# Mutating a minibinder against a RelE/ParE family toxin

The target was a bacterial type II toxin-antitoxin system RelE/ParE family toxin.

Target sequence: MKDITYWNDEIQGQIDNYPKAVRERINFELVALQSDCPHSFDDFDFPVDDSDELEDDVPKFPPAKKKSMKETIGRYAMQLSIKSSDSYRVIYVAKFKESIYILHTFKKKTEGVAKKEYGTASSRYKQLEKYRREKKLK

Starting binder: SEREERERRAEAMRRILRVLREIIRHNEAALAASSDPARRESLREQIESARRLHRLVLRALRRLLAQ

Here is the predicted structure of the unmutated complex.
């Protein structure tokens, strides 16, 4: 399985403070990426009726969407968006064999916050490119 | 075909189940080696989450194969 590399220590801490359903949805999508699986949680047909009948602990996962961010952040940058009461974003790169890189995460607020956050992710994407060149990774 | 797609989905689910088992083993070993209470609690939560996901995916796989 691919490793997960958080670009800095704060990213995992931010995710840990997200609501439980959001954290669990993120964890599932990361496991799917580590498995080279193109499917997301919504593809597995977890009917609510079966969940209620057997166990109370089946989570009601919030909707999620994956989007290319190549025009905004970098060629292989992706955004996972999880819509709950707020919109939670995880910026990642899953193209490379050695690891999945988590570059940034944030809760989407008003418009100005997203611009700053994408600037941060773009900077870290450039740092990732430099890191991979220096390590001679392909 | 519908059968080929079902087989691809089943194989993807099997890969996910394998990764979840690897995560559980890794974190169980780390838990056994750790004495820090905060680290131990974080590892227990990660193990519990991975086990829940494993049950969910396994149930979905069984339903897919019963079709």
């Amino acid at each position: 399985m691919k490793d997960i590399t958080y670009w800095n220590d704060e990213i995992q801490g931010q995710i840990d403070n997200y609501p439980k359903a959001v954290r669990e949805r993120i964890n599932f999508e990361l496991v799917a990426l580590q498995s080279d699986c193109p499917h997301s949680f919504d593809d597995f047909d977890f009917p609510v009726d079966d969940s209620d009948e057997l166990e109370d602990d089946v989570p009601k996962f919030p909707p999620a969407k994956k989007k290319s961010m190549k025009e905004t952040i970098g060629r292989y940058a992706m955004q996972l968006s999880i819509k709950s009461s707020d919109s939670y974003r995880v910026i990642y790169v899953a193209k490379f064999k050695e690891s999945i890189y988590i570059l940034h995460t944030f809760k989407k607020k008003t418009e100005g916050v997203a611009k700053k956050e994408y600037g941060t992710a773009s900077s870290r994407y450039k740092q990732l490119e430099k890191y991979r060149r220096e390590k001679k990774l392909k | 075909s519908e059968r080929e797609e079902r087989e691809r989905r089943a194989e993807a689910m099997r890969r996910i189940l394998r990764v979840l088992r690897e995560i559980i083993r890794h974190n169980e070993a780390a838990l056994a080696a750790s004495s820090d209470p905060a680290r131990r609690e974080s590892l227990r939560e990660q193990i519990e989450s991975a086990r829940r996901l494993h049950r969910l995916v396994l149930r979905a796989l069984r339903r897919l194969l019963a079709q």

All structures and binding effects described here were computed, not measured.

## Variant 1

Binder Val19 went to Thr and Leu20 to Tyr. The valine had rested against target Met1, Val31, Gln34 and Ser35, the leucine against Val31 alone. Predicted binding was much stronger, and this became the working design.

Thr19 kept target Met1 and Val31 while hydrogen bonding to Ser35, and Tyr20 reached Phe28 as well as Val31. The binder also shifted. Threonine offers a hydroxyl on a valine-like frame, and tyrosine can cover more hydrophobic surface than leucine, so either could have helped.

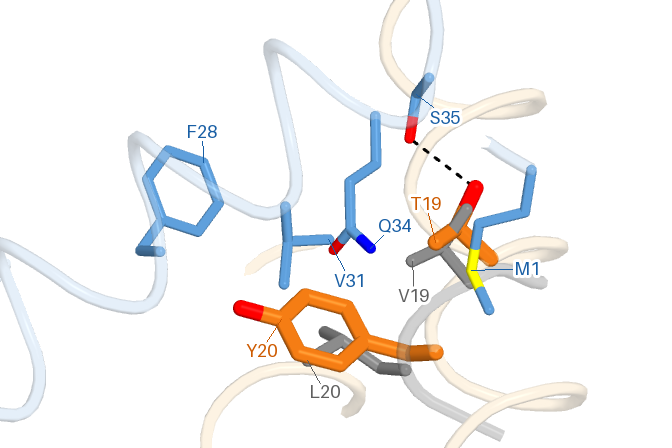
Val19 to Thr and Leu20 to Tyr, with old side chains gray, new ones orange, and target Met1, Phe28, Val31, Gln34 and Ser35 blue. In every panel, a dashed line is a polar contact in that particular model; the text follows the consensus of the predictions, so the two can differ.

## Variant 2

Binder Ala12, which lay against target Cys37 and Phe41, went to Ser, and His26, which had no steady partner, went to Arg. The pair was predicted to strengthen binding, and both mutations joined the working design.

In a shifted pose, Ser12 nestled among target Cys37, His39 and Phe44 and hydrogen bonded to His39. Arg26 touched target Met1 and formed a salt bridge with Asp3. A small hydroxyl plausibly suited the histidine-bearing loop, though the two contributions were not separated.

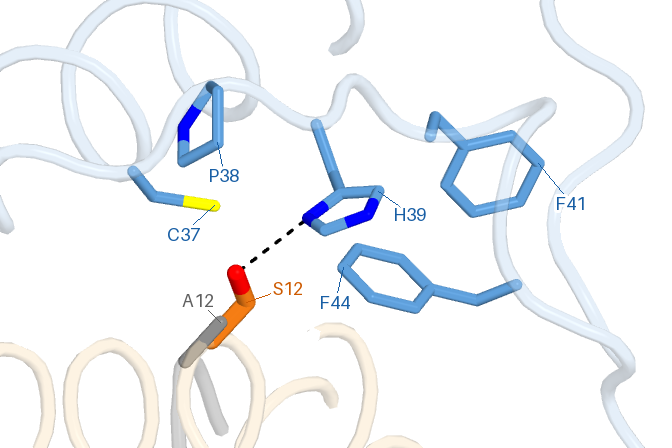
Ala12 to Ser, with target Cys37, His39, Phe41 and Phe44.

## Variant 3

The binder mutations were Ile16 to Ala and Thr19 to Ser. The isoleucine had contacted target Ala32, Cys37 and Phe44, and the threonine Met1, Val31 and Ser35. Predicted binding came out much weaker than for the working design.

Ala16 only grazed target Ser35, while Ser19 kept its hydrogen bond but lost Val31. Both mutations removed carbon from the interface, so lost hydrophobic packing was the likely cause.

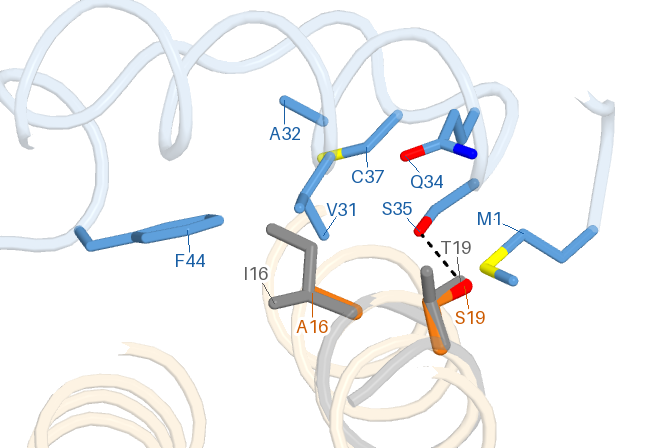
Ile16 to Ala and Thr19 to Ser, with target Val31, Ala32, Ser35, Cys37 and Phe44.

## Variant 4

Binder Ile23, which touched target Met1, went to Leu, and Arg59, which skimmed target Pro47 and Asp56, went to Lys. Predicted binding was about the same, and the working design stood.

Leu23 still met target Met1, and Lys59 settled against Pro47. Keeping hydrophobicity at one site and charge at the other apparently changed little.

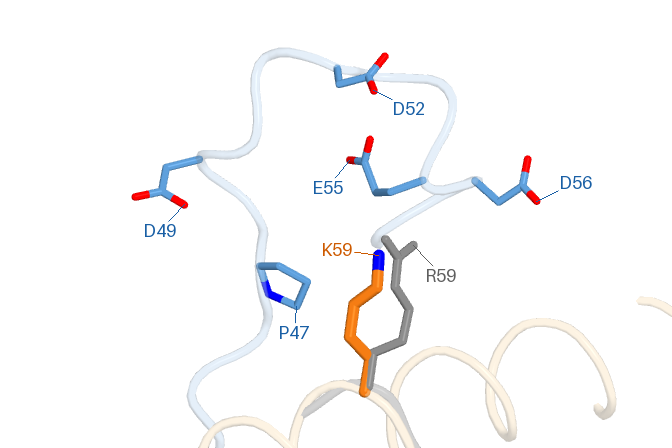
Arg59 to Lys, with target Pro47 and Asp56.

## Variant 5

This variant took binder Ser12 to Ala and Val57 to Thr. The serine had hydrogen bonded to target His39 beside Cys37 and Phe44, and the valine had leaned on Phe46. Together they were predicted to weaken binding greatly.

Ala12 retained only target Cys37, and Thr57 hardly reached Phe28 or Phe46. Removing a bonded hydroxyl and placing another beside aromatic rings could both have been costly.

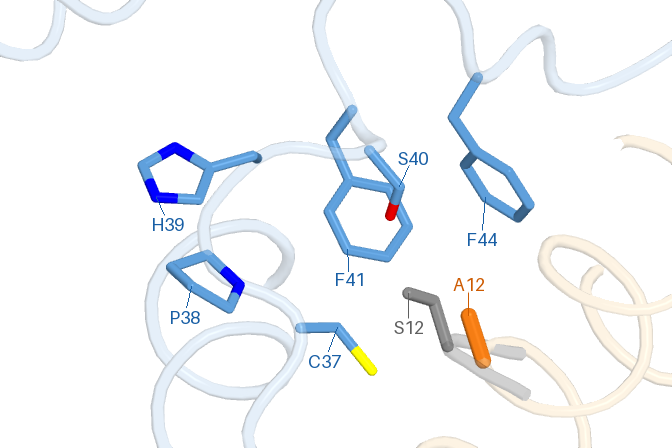
Ser12 to Ala, with target Cys37, His39 and Phe44.

## Variant 6

Binder Arg9, which lay on target His39, went to Lys. Arg15, which touched target Ser35 and hydrogen bonded to the Asp36 backbone, went to Val. The result was much weaker predicted binding.

Lys9 kept target His39 and gained a hydrogen bond to the Asp43 backbone. Val15 still touched target Ser35, but its side chain could not donate a hydrogen bond, making the lost Asp36 link a reasonable suspect.

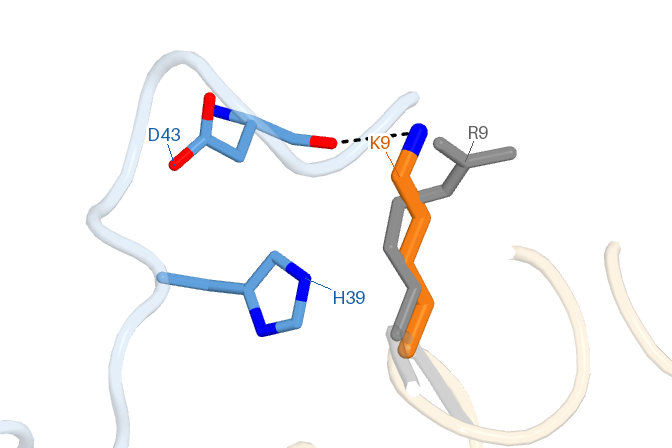
Arg9 to Lys, with target His39 and Asp43.

## Variant 7

Binder Arg15, the partner of target Ser35 and Asp36, went to Glu. Leu56, which lay against target Phe46 and the Asp56 to Pro59 stretch, went to Ile. Predicted binding was far weaker.

The binder moved, leaving Glu15 on target Ser35 and Cys37, and Ile56 on Phe46 and Glu53. Binder Ser12 lost its hydrogen bond. Glutamate cannot donate to a backbone carbonyl, and isoleucine's earlier branch may have fitted the loop poorly.

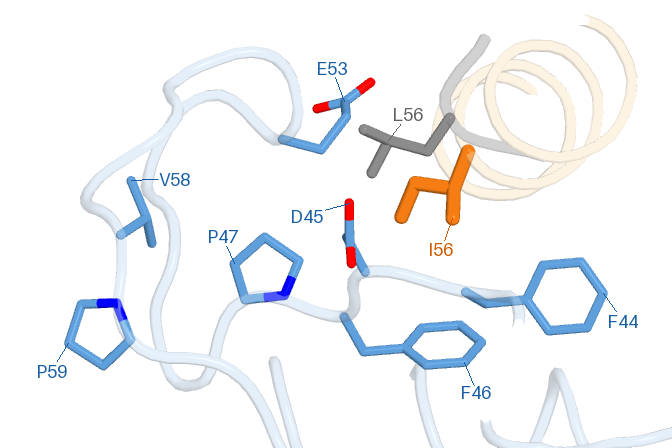
Leu56 to Ile, with target Phe46, Glu53, Val58 and Pro59.

## Variant 8

Here binder Arg26 went to Met and Arg59 to Val. The former had touched target Met1 and paired with Asp3; the latter had brushed Pro47 and Asp56. Predicted binding was essentially unchanged, and neither mutation was kept.

Met26 held target Met1 without the salt bridge, and Val59 contacted Pro47 and Leu54. The bridge therefore seemed dispensable, unless new contacts offset its loss.

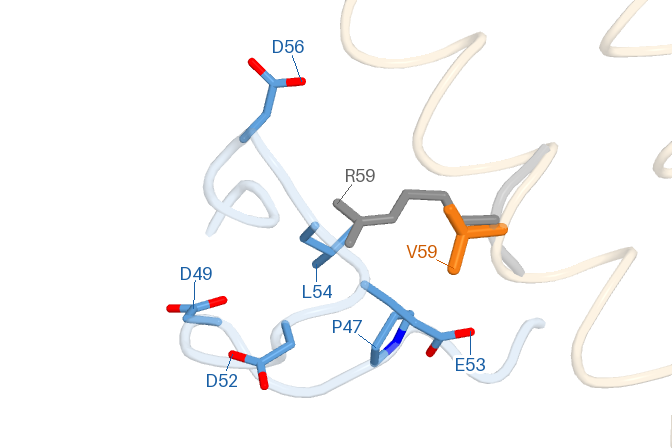
Arg59 to Val, with target Pro47, Leu54 and Asp56.

## Variant 9

Binder Arg8, in faint contact with target His39, went to His, and Arg52, which rested on target Asp56, went to Asn. This was predicted to weaken binding sharply.

Neither new residue found a steady partner, and binder Ser12 lost target His39 and Phe44. The long, positive side chains may have helped position the binder against these acidic loops.

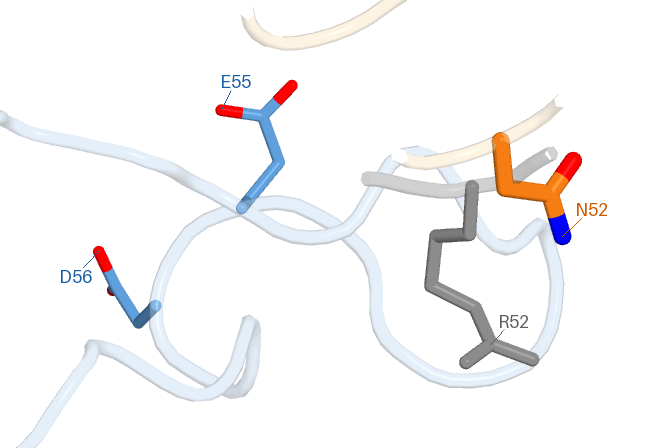
Arg52 to Asn, with target Glu55 and Asp56.

## Variant 10

Binder Arg15 to Gln accompanied Ala60 to Val. The arginine had bonded to the target's Asp36 backbone, and the alanine had sat on Phe46. Binding was predicted to be much weaker.

Gln15 made only glancing contacts from target Ser35 to Pro38. Val60 stayed on target Phe46, but binder Leu56 lost target Asp56 and Pro59. Glutamine may have been too short, or valine bulky enough to disturb neighboring packing.

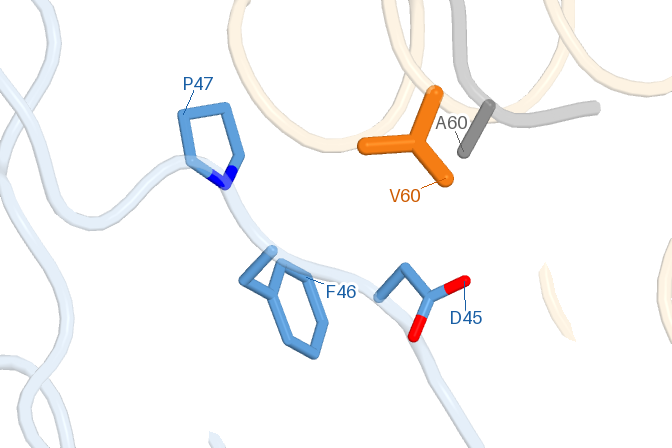
Ala60 to Val, with target Asp45, Phe46 and Pro47.

## Variant 11

Binder Arg51, which had no lasting target contact, went to Gln, and Val57, on target Phe46, went to Thr. Predicted binding was weaker.

Gln51 also lacked a partner, while Thr57 scarcely met target Phe46 and binder Leu53 lost target Phe28. A hydroxyl in this hydrophobic patch was the likelier problem, although the lost charge could have mattered.

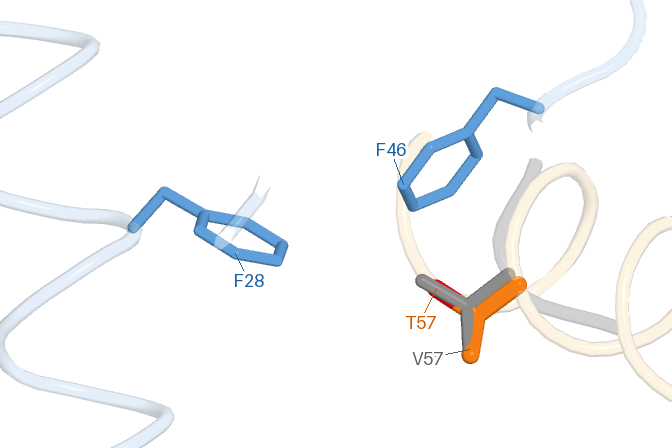
Val57 to Thr, with target Phe28 and Phe46.

## Variant 12

Binder Arg15, which engaged target Ser35 and Asp36, went to Gly, and Glu22, on target Met1, went to Gln. Much weaker predicted binding followed.

Gln22 added a hydrogen bond to the target's Met1 backbone, but Gly15 only brushed Ser35, and binder Ser12 lost target His39 and Phe44. Glycine removed the arginine's hydrogen bond and may also have loosened the helix.

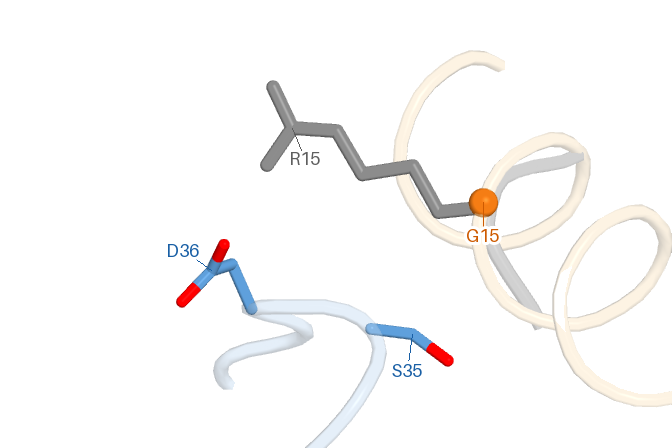
Arg15 to Gly, with target Ser35 and Asp36.

## Variant 13

The binder took Arg8 to Leu and Arg15 to Gln, replacing a light touch on target His39 and the contacts with Ser35 and Asp36. The combination was predicted to weaken binding substantially.

The pose changed, with Leu8 on target Pro38 and Gln15 on Cys37, while binder Ser12 lost target His39 and Phe44. The new packing apparently could not replace the hydrogen bonds to this loop.

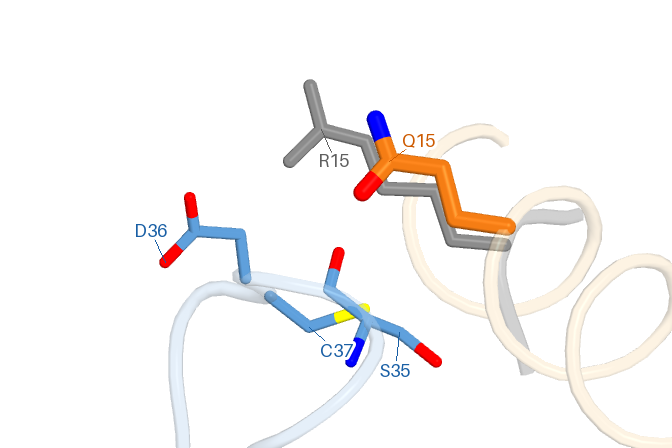
Arg15 to Gln, with target Ser35, Asp36 and Cys37.

## Variant 14

Binder Ser12, bonded to target His39, went to Ala, and Leu56, between target Phe46 and the Asp56 to Pro59 stretch, went to Trp. Binding was predicted to be weaker.

Ala12 hardly contacted target Cys37. Trp56 met target Phe28, Phe46 and Phe61 but gave up the leucine's other partners. Those aromatic contacts may have recovered part of the cost of losing the serine.

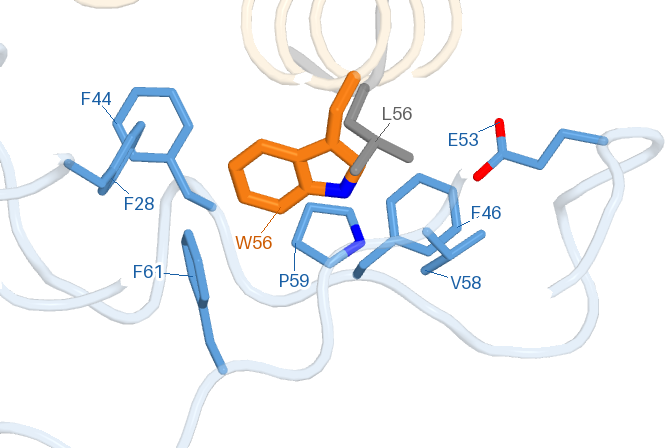
Leu56 to Trp, with target Phe28, Phe46, Pro59 and Phe61.

## Variant 15

Binder Arg8, at the edge of target His39, went to Thr, and Leu56, on target Phe46 and Asp56 through Pro59, went to Arg. These mutations were predicted to weaken binding.

Thr8 had no stable contact, and Arg56 lay on target Phe44 and Pro47 in a shifted pose that lacked binder Ser12's hydrogen bond. A long, charged side chain probably suited the leucine's site poorly.

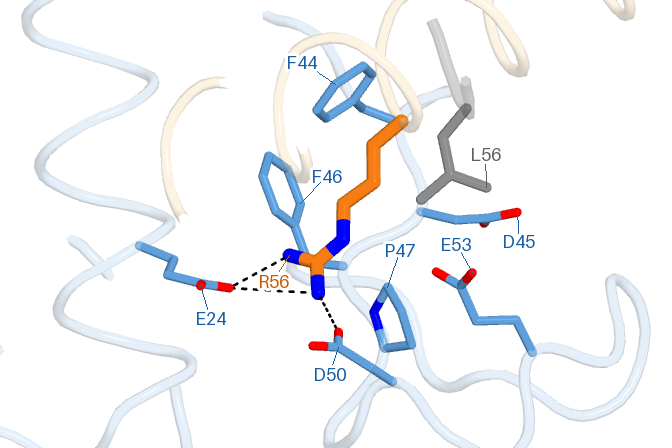
Leu56 to Arg, with target Phe44, Phe46 and Pro47.

## Variant 16

Binder Ile23, on target Met1, went to Thr, and Leu53, on target Phe28, went to Phe. Predicted binding ended up weaker.

Thr23 nearly lost target Met1. Phe53 spread across target Glu24, Phe28, Pro59 and Phe61, but binder Tyr20 lost Phe28 and binder Leu56 lost Pro59. The larger ring may have gained its contacts at its neighbors' expense.

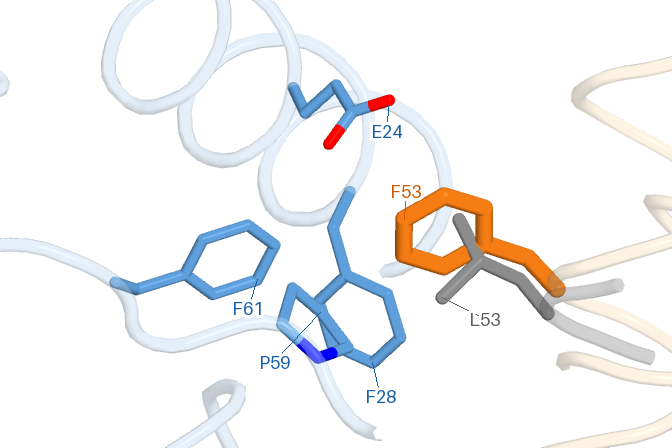
Leu53 to Phe, with target Glu24, Phe28, Pro59 and Phe61.

## Variant 17

Binder Tyr20, which covered target Phe28 and Val31, went to Leu, and Arg26, which met target Met1 and Asp3, went to Glu. Predicted binding became far weaker.

Leu20 reached only target Val31, and Glu26 just grazed Met1. Lost aromatic packing and a negative charge near target Asp3 were both plausible causes.

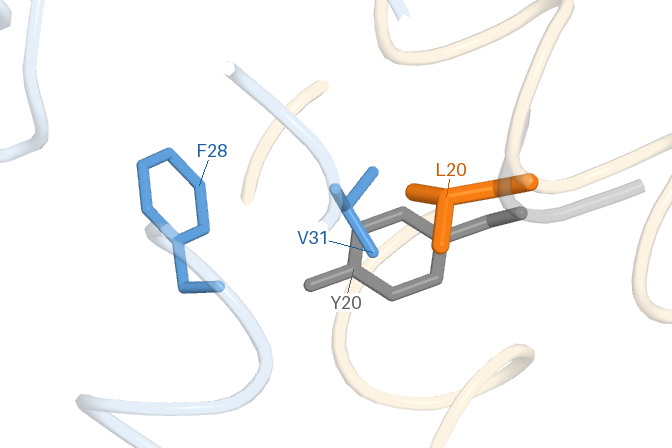
Tyr20 to Leu, with target Phe28 and Val31.

## Variant 18

Binder Glu22, against target Met1, went to Leu, and Arg52, against target Asp56, went to Lys. Predicted binding stayed roughly level, so the working design was retained.

Leu22 kept target Met1, and Lys52 touched Glu55 and Asp56 while hydrogen bonding to the Asp57 backbone. Unlike asparagine, lysine preserved reach and positive charge, which may explain the tolerance.

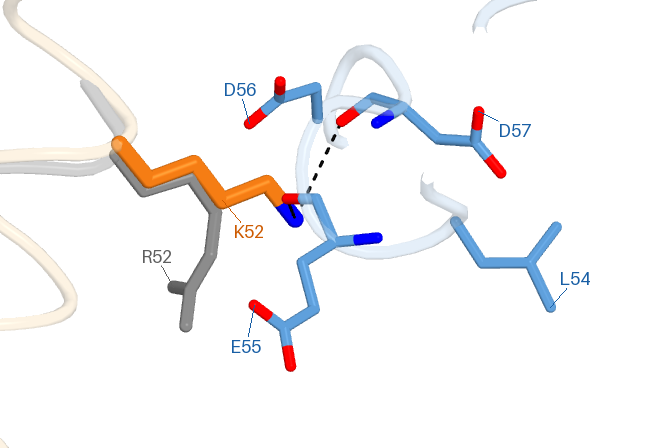
Arg52 to Lys, with target Glu55, Asp56 and Asp57.

## The final design and what the predictions favored

The best design was variant 2, carrying Ala12 to Ser, Val19 to Thr, Leu20 to Tyr and His26 to Arg. Its predicted binding was much stronger than the starting binder's, and its interface was modelled with confidence.

Final binder: SEREERERRAESMRRILRTYREIIRRNEAALAASSDPARRESLREQIESARRLHRLVLRALRRLLAQ

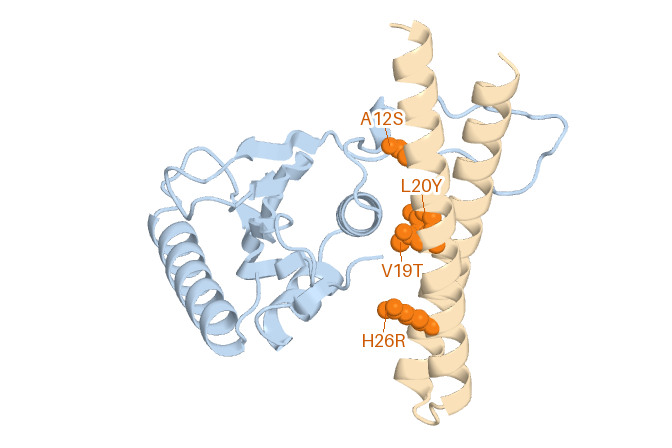
The final complex, with the target pale blue, the binder pale orange and the side chains that differ from the start as orange spheres.

On the binder's first helix, the predictions favored hydrogen bonds alongside hydrophobic packing. Ser12 offered a small hydroxyl to target His39, Arg15 a long donor to the Asp36 backbone, and Thr19 a hydroxyl to Ser35. Binder Ile16 supplied bulk against target Ala32, Cys37 and Phe44, and Tyr20 a ring against Phe28 and Val31.

On the second helix, they favored modestly sized nonpolar residues, binder Leu53, Leu56, Val57 and Ala60, around target Phe28 and Phe46, plus a long positive residue at binder position 52. Binder positions 22, 23, 26 and 59 tolerated some substitutions.

Because mutations came in pairs, these preferences remained inferences. Within that limit, the predictions argued against replacing binder Arg8, Ser12 or Arg15, shrinking Ile16 or Tyr20, making position 26 acidic, or adding bulk, different branching or polarity to the second helix's hydrophobic patch.